User: The target is Immunity protein 8 from Paenibacillaceae.

Target sequence: MEQVGLTYRLETDGAVYKNESVEASVITDIIYGFDSNWEDFIVLEPSLPLEDSIYLQAATEGEGLGGIIVEIRFVYADESFKHYDYKTTDKGEVIRMFLEYWGAQKLPDLSQWNDVTSTFS

Starting minibinder: SREEELEAIVKESRELVDALVSSGRYEVKFVRLGEDGRLAIRDKKTGKLKKWLKITLREVLTILRKYYEQLIRESQ

Predicted complex (target, then binder):
Amino acid sequence: MEQVGLTYRLETDGAVYKNESVEASVITDIIYGFDSNWEDFIVLEPSLPLEDSIYLQAATEGEGLGGIIVEIRFVYADESFKHYDYKTTDKGEVIRMFLEYWGAQKLPDLSQWNDVTSTFS
Amino acid sequence: SREEELEAIVKESRELVDALVSSGRYEVKFVRLGEDGRLAIRDKKTGKLKKWLKITLREVLTILRKYYEQLIRESQ
Repeated sequence: MEQVGLTYRLETDGAVYKNESVEASVITDIIYGFDSNWEDFIVLEPSLPLEDSIYLQAATEGEGLGGIIVEIRFVYADESFKHYDYKTTDKGEVIRMFLEYWGAQKLPDLSQWNDVTSTFS
Repeated sequence: SREEELEAIVKESRELVDALVSSGRYEVKFVRLGEDGRLAIRDKKTGKLKKWLKITLREVLTILRKYYEQLIRESQ
């Protein structure tokens, strides 16, 4: 089983980071800096689907509330998809999810997440 | 063609954005990302903000239609 190195594209407000510019400190600083405006978000996209996931993303959920919504999207061979979300105020767990997705190619545990696929149909 | 379909989707989406904003109820930001889109909708009455950071253009349209239908329903 030959594994070609998975690369990542990271996007936040006004900036796109190519794989060589994605670092643990960049991910950490972006999420730790979330405060409550339109532009507080992060999208992390692997070059090939990670266990069918095409991205992991997070954004602030409302002004002044400290809420963060994390979302993961799966796309399958038949072009069907699933979309899950998770709401939290804990920046630390969000950072950990992103660092594991990026640095360890590991999906978050979805057992506490909501299947929100029907929102899109 | 595929390109024509996407342009029609974008056109209707922009019209729905205009309608939602013109209602005075919502602030809406829609950004096209090639064949995908990014959407944010703030309910000005509640302050609640919903963001969809990378979804298909058809999904953008679907969401905008749902907001518009709800807006029309509530205004009657």

All structures and binding effects discussed here are predicted, not measured.

In the binder's third strand, Lys51 hydrogen-bonds to the backbone of target Trp38 and Asp40, while Leu53, in the following loop, rests on target Phe41, Val43 and Gln57. Does Lys51Thr+Leu53Pro strengthen predicted binding?

Expert: Yes, predicted binding is far stronger, making this the running best. The binder shifts, setting Thr51 against target Ala59 and Pro53 against target Phe41, Gln57 and Ala59. Compact side chains may seat better, and proline may stiffen the loop, but neither mutation is tested alone.

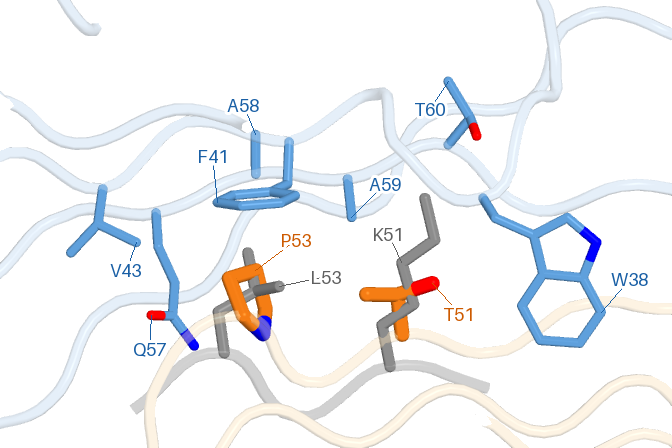
Lys51Thr+Leu53Pro near target Phe41, Gln57 and Ala59, with old side chains gray, new ones orange and target residues blue. These views use one predicted model apiece and draw its polar contacts as dashes; only those that persist from model to model count as bonds in the text.

User: Binder loop residue Ile55 and second-helix Glu59 both touch target Phe120, and Glu59 forms a salt bridge with target Arg73. Does Ile55Leu+Glu59Arg reduce modelled binding?

Expert: Yes, modelled binding falls sharply, so both are dropped. The binder cannot be placed reliably, leaving its contacts unknown. Repulsion between Arg59 and target Arg73 is plausible, though leucine's different shape could also matter.

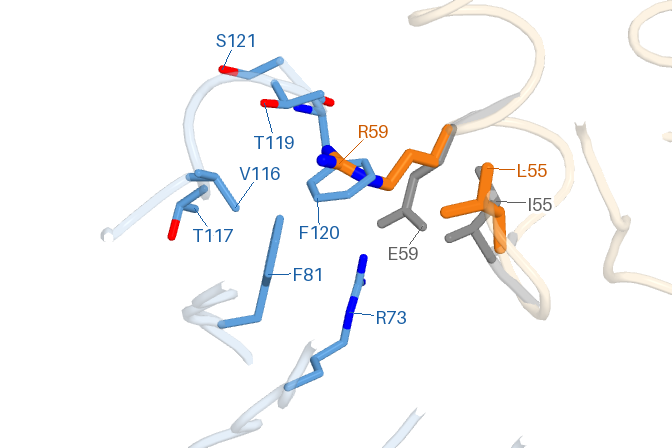
Ile55Leu+Glu59Arg laid onto the earlier design's pose, near target Arg73 and Phe120.

User: Binder loop residue Lys54 pairs with target Glu11 and Glu45, touches Val43, lies near Arg9 and hydrogen-bonds through its backbone to Tyr55. Is Lys54Glu expected to harm binding?

Expert: Yes, it is predicted to be very harmful, so Lys54 stays. The binder docks differently, with Glu54 only grazing target Trp38. Reversing the charge probably turns attraction to two glutamates into repulsion.

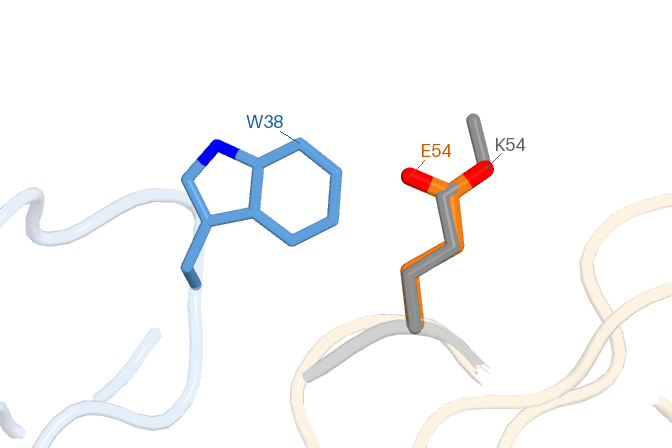
Lys54Glu and target Trp38, with the old binder laid onto the new pose.

User: Lys48, in the binder's third strand, leans on target Glu63. Does Lys48Gln strengthen computed binding?

Expert: No, computed binding stays about the same, and Lys48 remains. Gln48 touches target Gly62 instead, apparently an even trade.

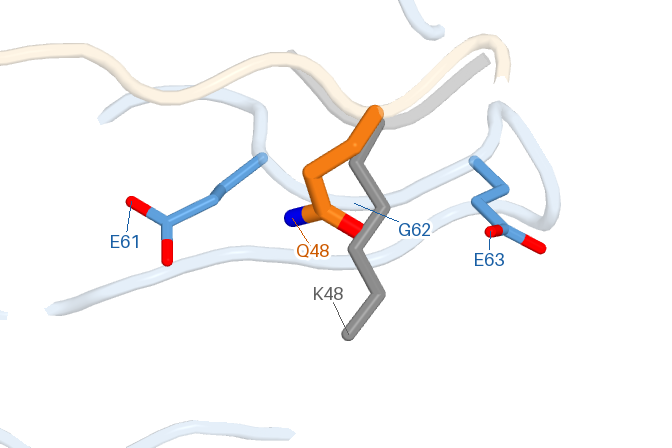
Lys48Gln beside target Glu61, Gly62 and Glu63.

User: Thr62, in the binder's second helix, contacts target Phe120 and Ser121. Does Thr62Val reduce predicted binding?

Expert: No, predicted binding increases, and Val62 joins the running best. It touches the same residues. Replacing a hydroxyl with a methyl preserves the shape and probably suits the nonpolar ring of target Phe120.

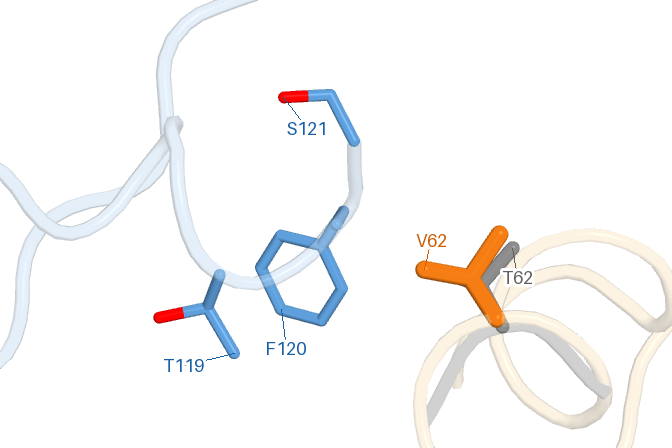
Thr62Val beside target Thr119, Phe120 and Ser121.

User: In the binder's first strand, Glu27 and Lys29 touch target Trp38, and Lys29 pairs with target Glu39. Is Glu27Tyr+Lys29Trp expected to be harmful?

Expert: Yes, predicted binding weakens, and the pair is discarded. Trp29 still meets target Trp38, but the salt bridge disappears, Tyr27 finds no stable partner, and binder Arg42 loses its contact with that tryptophan. Any of these losses could contribute.

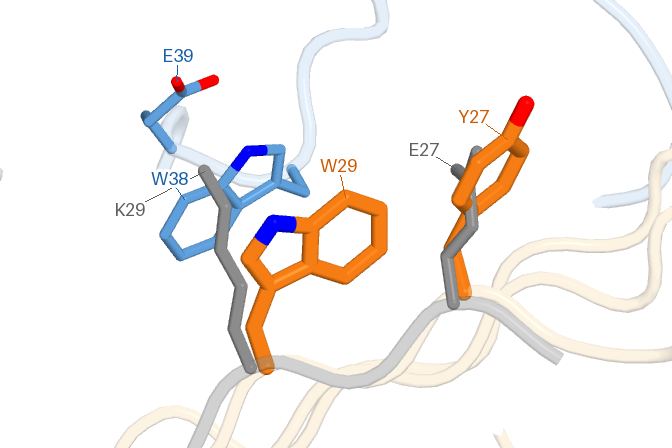
Glu27Tyr+Lys29Trp near target Trp38 and Glu39.

User: Binder Glu59 pairs with target Arg73 and touches target Phe120. Does Glu59Asp strengthen modelled binding?

Expert: Yes, modelled binding strengthens, and Asp59 enters the running best. Both interactions persist, so the contacts alone don't explain the gain. The shorter acid may give up less flexibility on forming its salt bridge.

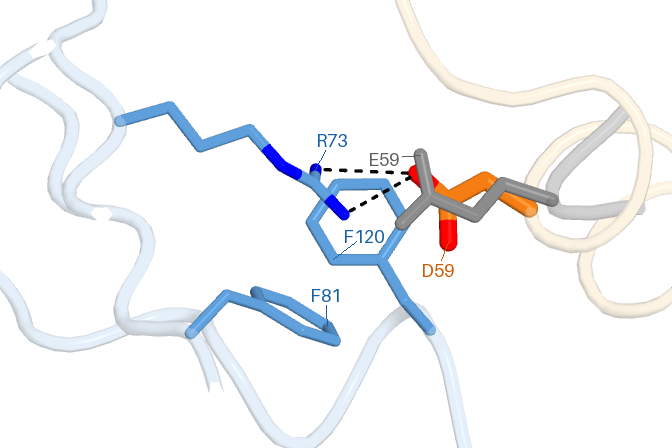
Glu59Asp beside target Arg73, Phe81 and Phe120.

User: Binder Lys48 still rests on target Glu63. With Val62 and Asp59 present, does Lys48Gln reduce predicted binding?

Expert: No, predicted binding holds, and the running best is unchanged. Gln48 again meets target Gly62, suggesting that this position needs no positive charge.

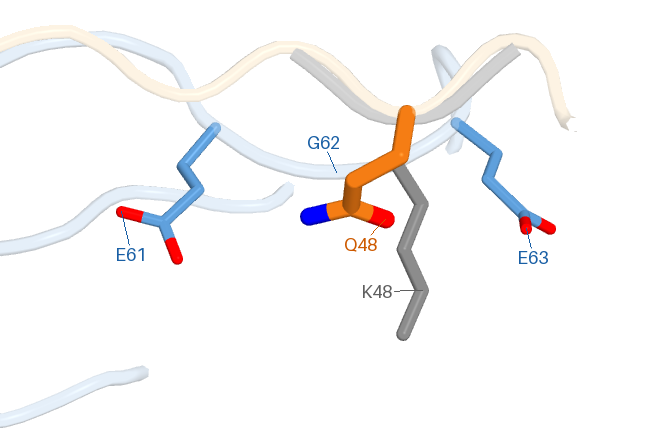
Lys48Gln near target Gly62 and Glu63.

User: In the binder's third strand, Leu49 touches target Trp38 and shares a backbone hydrogen bond with target Gly62, while Thr51 touches target Ala59. Is Leu49His+Thr51Tyr expected to harm binding?

Expert: No, it is predicted to be neutral and is not adopted. The old contacts persist, His49 adds target Thr60 and Glu61, and Tyr51 adds target Trp38, Glu39 and Phe41. Binder Lys48 also gains a salt bridge to target Glu63. The cost of stripping water from polar groups may offset these additions.

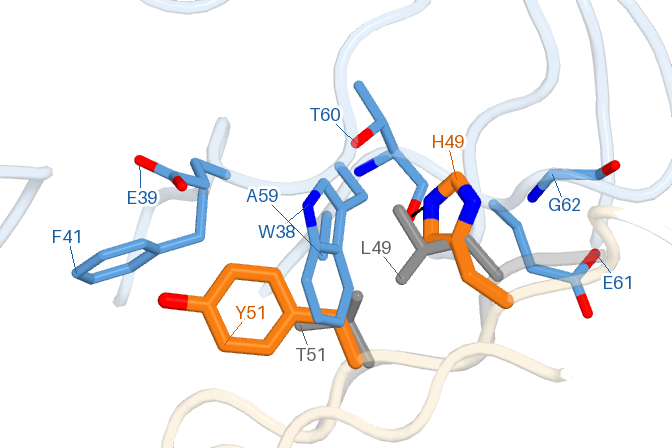
Leu49His+Thr51Tyr among target Trp38, Phe41, Ala59 and Gly62.

User: Binder Glu27 lies against target Trp38, which its strand neighbor Val28 only brushes. Does Glu27Trp+Val28Ile strengthen computed binding?

Expert: No, computed binding is similar, so neither is kept. Neither new residue consistently reaches the target, and binder Arg42 loses target Trp38. The contacts of binder Glu27 and Arg42 therefore seem dispensable.

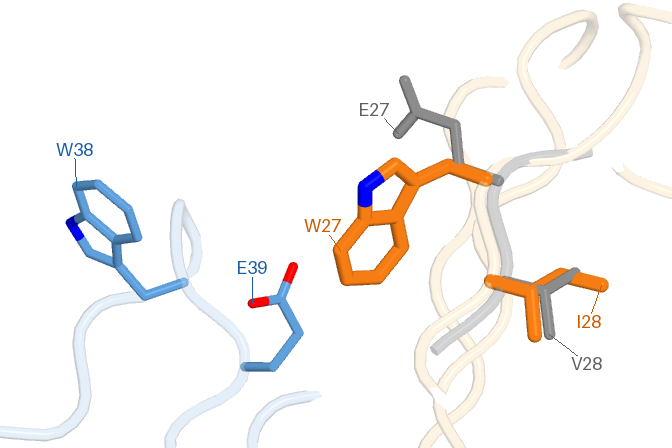
Glu27Trp+Val28Ile with target Trp38 and Glu39.

User: The binder's third-strand Gly47 skims target Gly62 and Glu63, and its loop residue Thr56 hardly reaches target Arg73. Does Gly47His+Thr56Trp reduce modelled binding?

Expert: No, modelled binding holds, and the running best stands. His47 remains peripheral, while Trp56 lies against target Arg73, Val75 and Phe81. The contacts don't explain why this extra packing brings no gain.

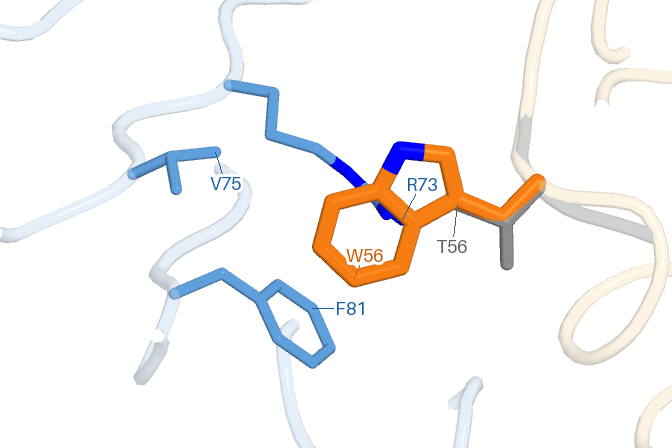
Thr56Trp beside target Arg73, Val75 and Phe81.

User: Binder Leu49 contacts target Trp38 and the backbone of target Gly62. Is Leu49Val expected to be harmful?

Expert: No, the prediction is neutral, and Leu49 stays. Val49 touches both residues, but its backbone hydrogen bond moves to target Glu61. Binder Lys50 gains packing with target Ile69 and a salt bridge with target Glu71. The strand seems to have two comparable arrangements.

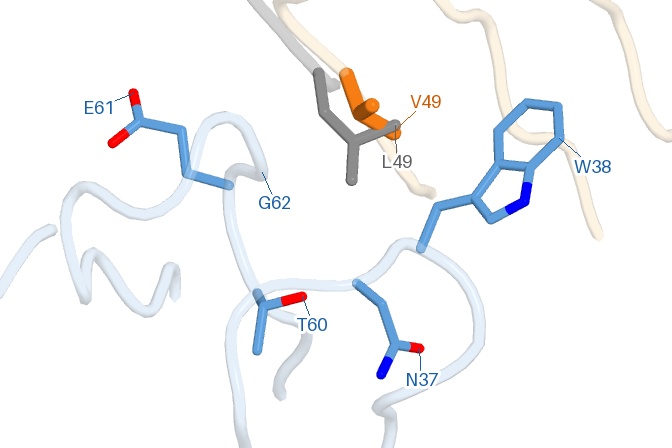
Leu49Val near target Trp38, Glu61 and Gly62.

User: Binder Leu49 meets target Trp38 and Gly62, while binder Asp59 meets target Arg73 and Phe120. Does Leu49Arg+Asp59Lys strengthen predicted binding?

Expert: No, predicted binding gets far weaker, and both are dropped. In a shifted pose, Arg49 pairs with target Asp35, while Lys59 hydrogen-bonds to target Thr119. The bridge to target Arg73 is gone, and binder Trp52 leaves target Phe120. Both designs with a positive residue at binder position 59 fare badly, which fits charge repulsion, though neither isolates it.

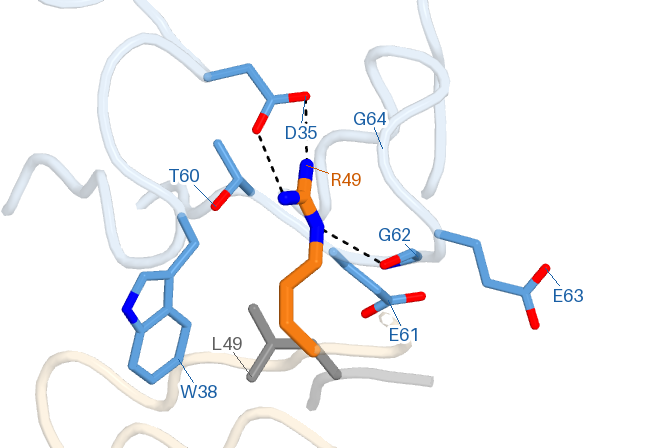
Leu49Arg near target Asp35, Trp38 and Gly62.

User: Along the binder's third strand, Leu49 touches target Trp38 and Gly62, and Trp52 touches target Phe120. Does Leu49Val+Trp52Tyr reduce computed binding?

Expert: No, computed binding holds, leaving the running best unchanged. Val49 again bonds to the backbone of target Glu61, and Tyr52 still meets target Phe120. Another aromatic ring apparently serves here.

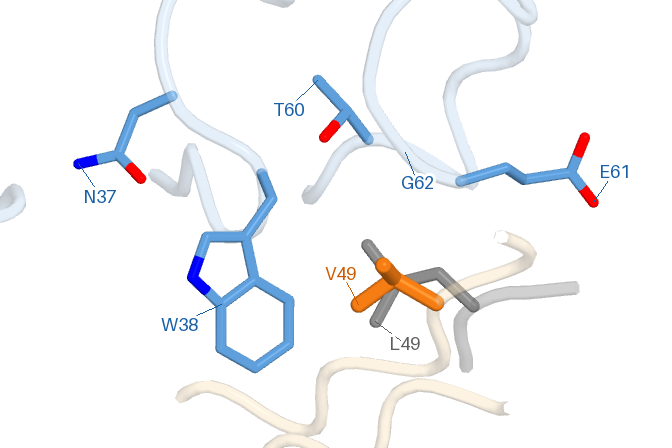
Leu49Val beside target Trp38, Thr60 and Glu61.

User: Binder Thr51 and Pro53 share target Ala59, and Pro53 also touches target Phe41 and Gln57. Is Thr51Lys+Pro53Ser expected to harm binding?

Expert: Yes, the predicted harm is large, so Thr51 and Pro53 remain. The binder adopts another pose, with Lys51 pairing with target Glu39 and Ser53 hydrogen-bonding to target Asp13. These polar contacts probably cannot replace the compact pair's fit.

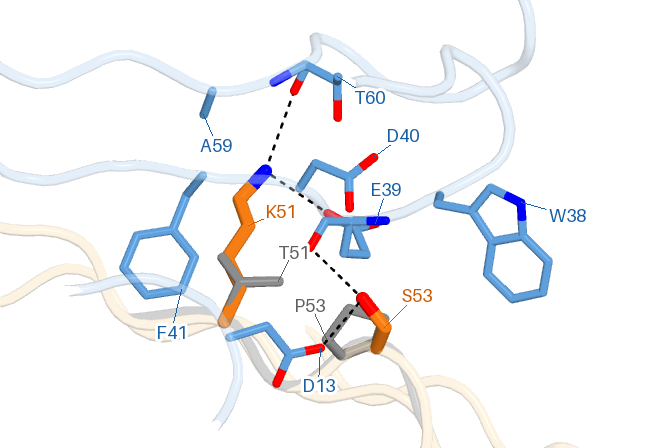
Thr51Lys+Pro53Ser near target Asp13, Glu39 and Phe41, with the old binder laid onto the new pose.

User: Binder Lys29 touches target Trp38 and pairs with target Glu39, while binder Trp52 rests on target Phe120. Does Lys29Glu+Trp52Phe strengthen modelled binding?

Expert: No, modelled binding gets weaker, and neither is kept. Glu29 hydrogen-bonds to target Trp38 and Phe52 retains target Phe120, but the salt bridge disappears, as does binder Leu49's backbone bond to target Gly62. Losing that bridge could explain both results at binder position 29, although each involves a second mutation.

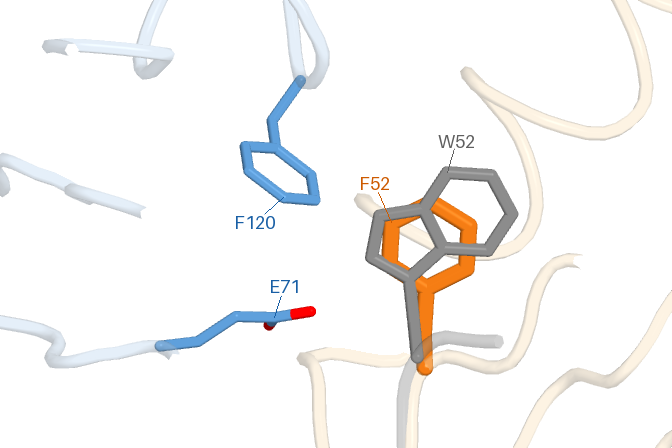
Trp52Phe near target Glu71 and Phe120.

User: Binder loop residue Ile55 sits against target Phe120. Does Ile55Phe reduce predicted binding?

Expert: Yes, predicted binding drops greatly, so Ile55 stays. Phe55 reaches target Glu71 and His83 as well as Phe120. However, binder Trp52, Val62 and Lys66 lose contacts with target Phe120, Ser121 and Ser118, respectively. The larger ring probably pries this cluster apart.

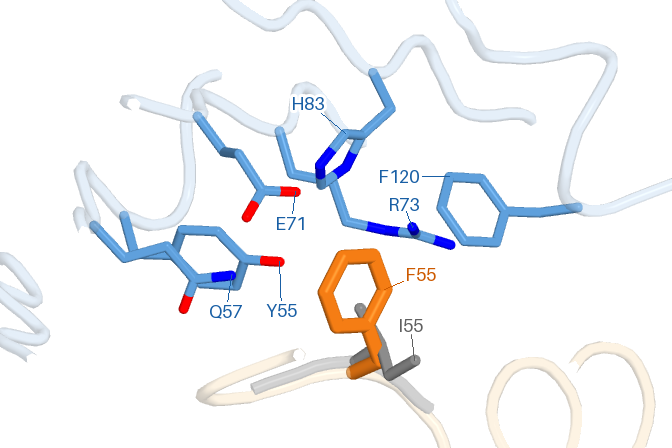
Ile55Phe among target Glu71, His83 and Phe120.

User: Binder Glu27 touches target Trp38, and binder Val62 touches target Phe120 and Ser121. Is Glu27Ile+Val62Arg expected to be harmful?

Expert: Yes, it is predicted to weaken binding and is set aside. Both positions keep their partners, and Arg62 adds a hydrogen bond to the backbone of target Phe120. A long, charged side chain may suit that spot less than valine, but Ile27 could also contribute.

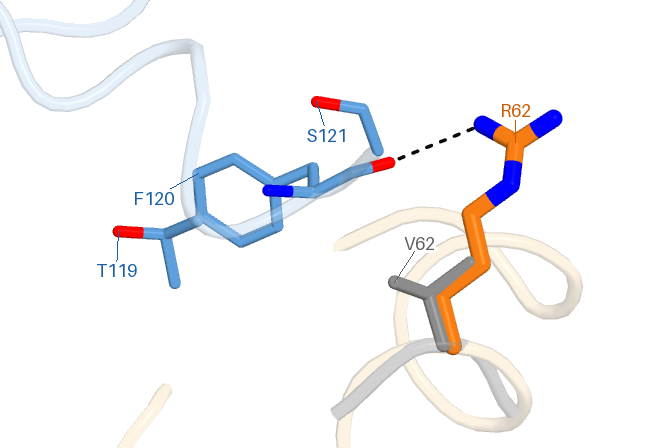
Val62Arg beside target Thr119, Phe120 and Ser121.

User: Which design is best overall?

Expert: The design carrying Lys51Thr+Leu53Pro+Glu59Asp+Thr62Val, which has a confidently modelled interface and is predicted to bind far better than the start.

Final sequence: SREEELEAIVKESRELVDALVSSGRYEVKFVRLGEDGRLAIRDKKTGKLKTWPKITLRDVLVILRKYYEQLIRESQ

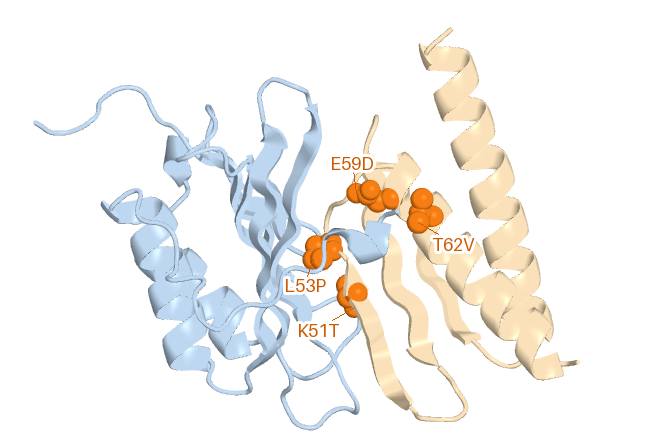
The final complex, with the target pale blue, the binder pale orange and side chains that differ from the start as orange spheres.

User: What does this target want from a binder?

Expert: The predictions favor close nonpolar packing around target Phe120, supplied by an aromatic residue at binder position 52 together with Ile55, Val62 and Ile63. They also favor the binder's compact Thr51 and Pro53 pair over target Phe41, Gln57 and Ala59.

The preferred charges complement the target: binder Lys54 beside target Glu45, a short acid at binder position 59 beside target Arg73 and, less certainly, binder Lys29 beside target Trp38 and Glu39.

Binder positions 47, 48, 49 and 56 accept some substitutions without predicted gain, so extra contacts alone are a poor guide. The predictions argue against an acid at binder position 54 or a bulky ring at 55. On the evidence of paired mutations only, they also disfavor replacing binder Lys29 or placing a positive charge at 59 or 62.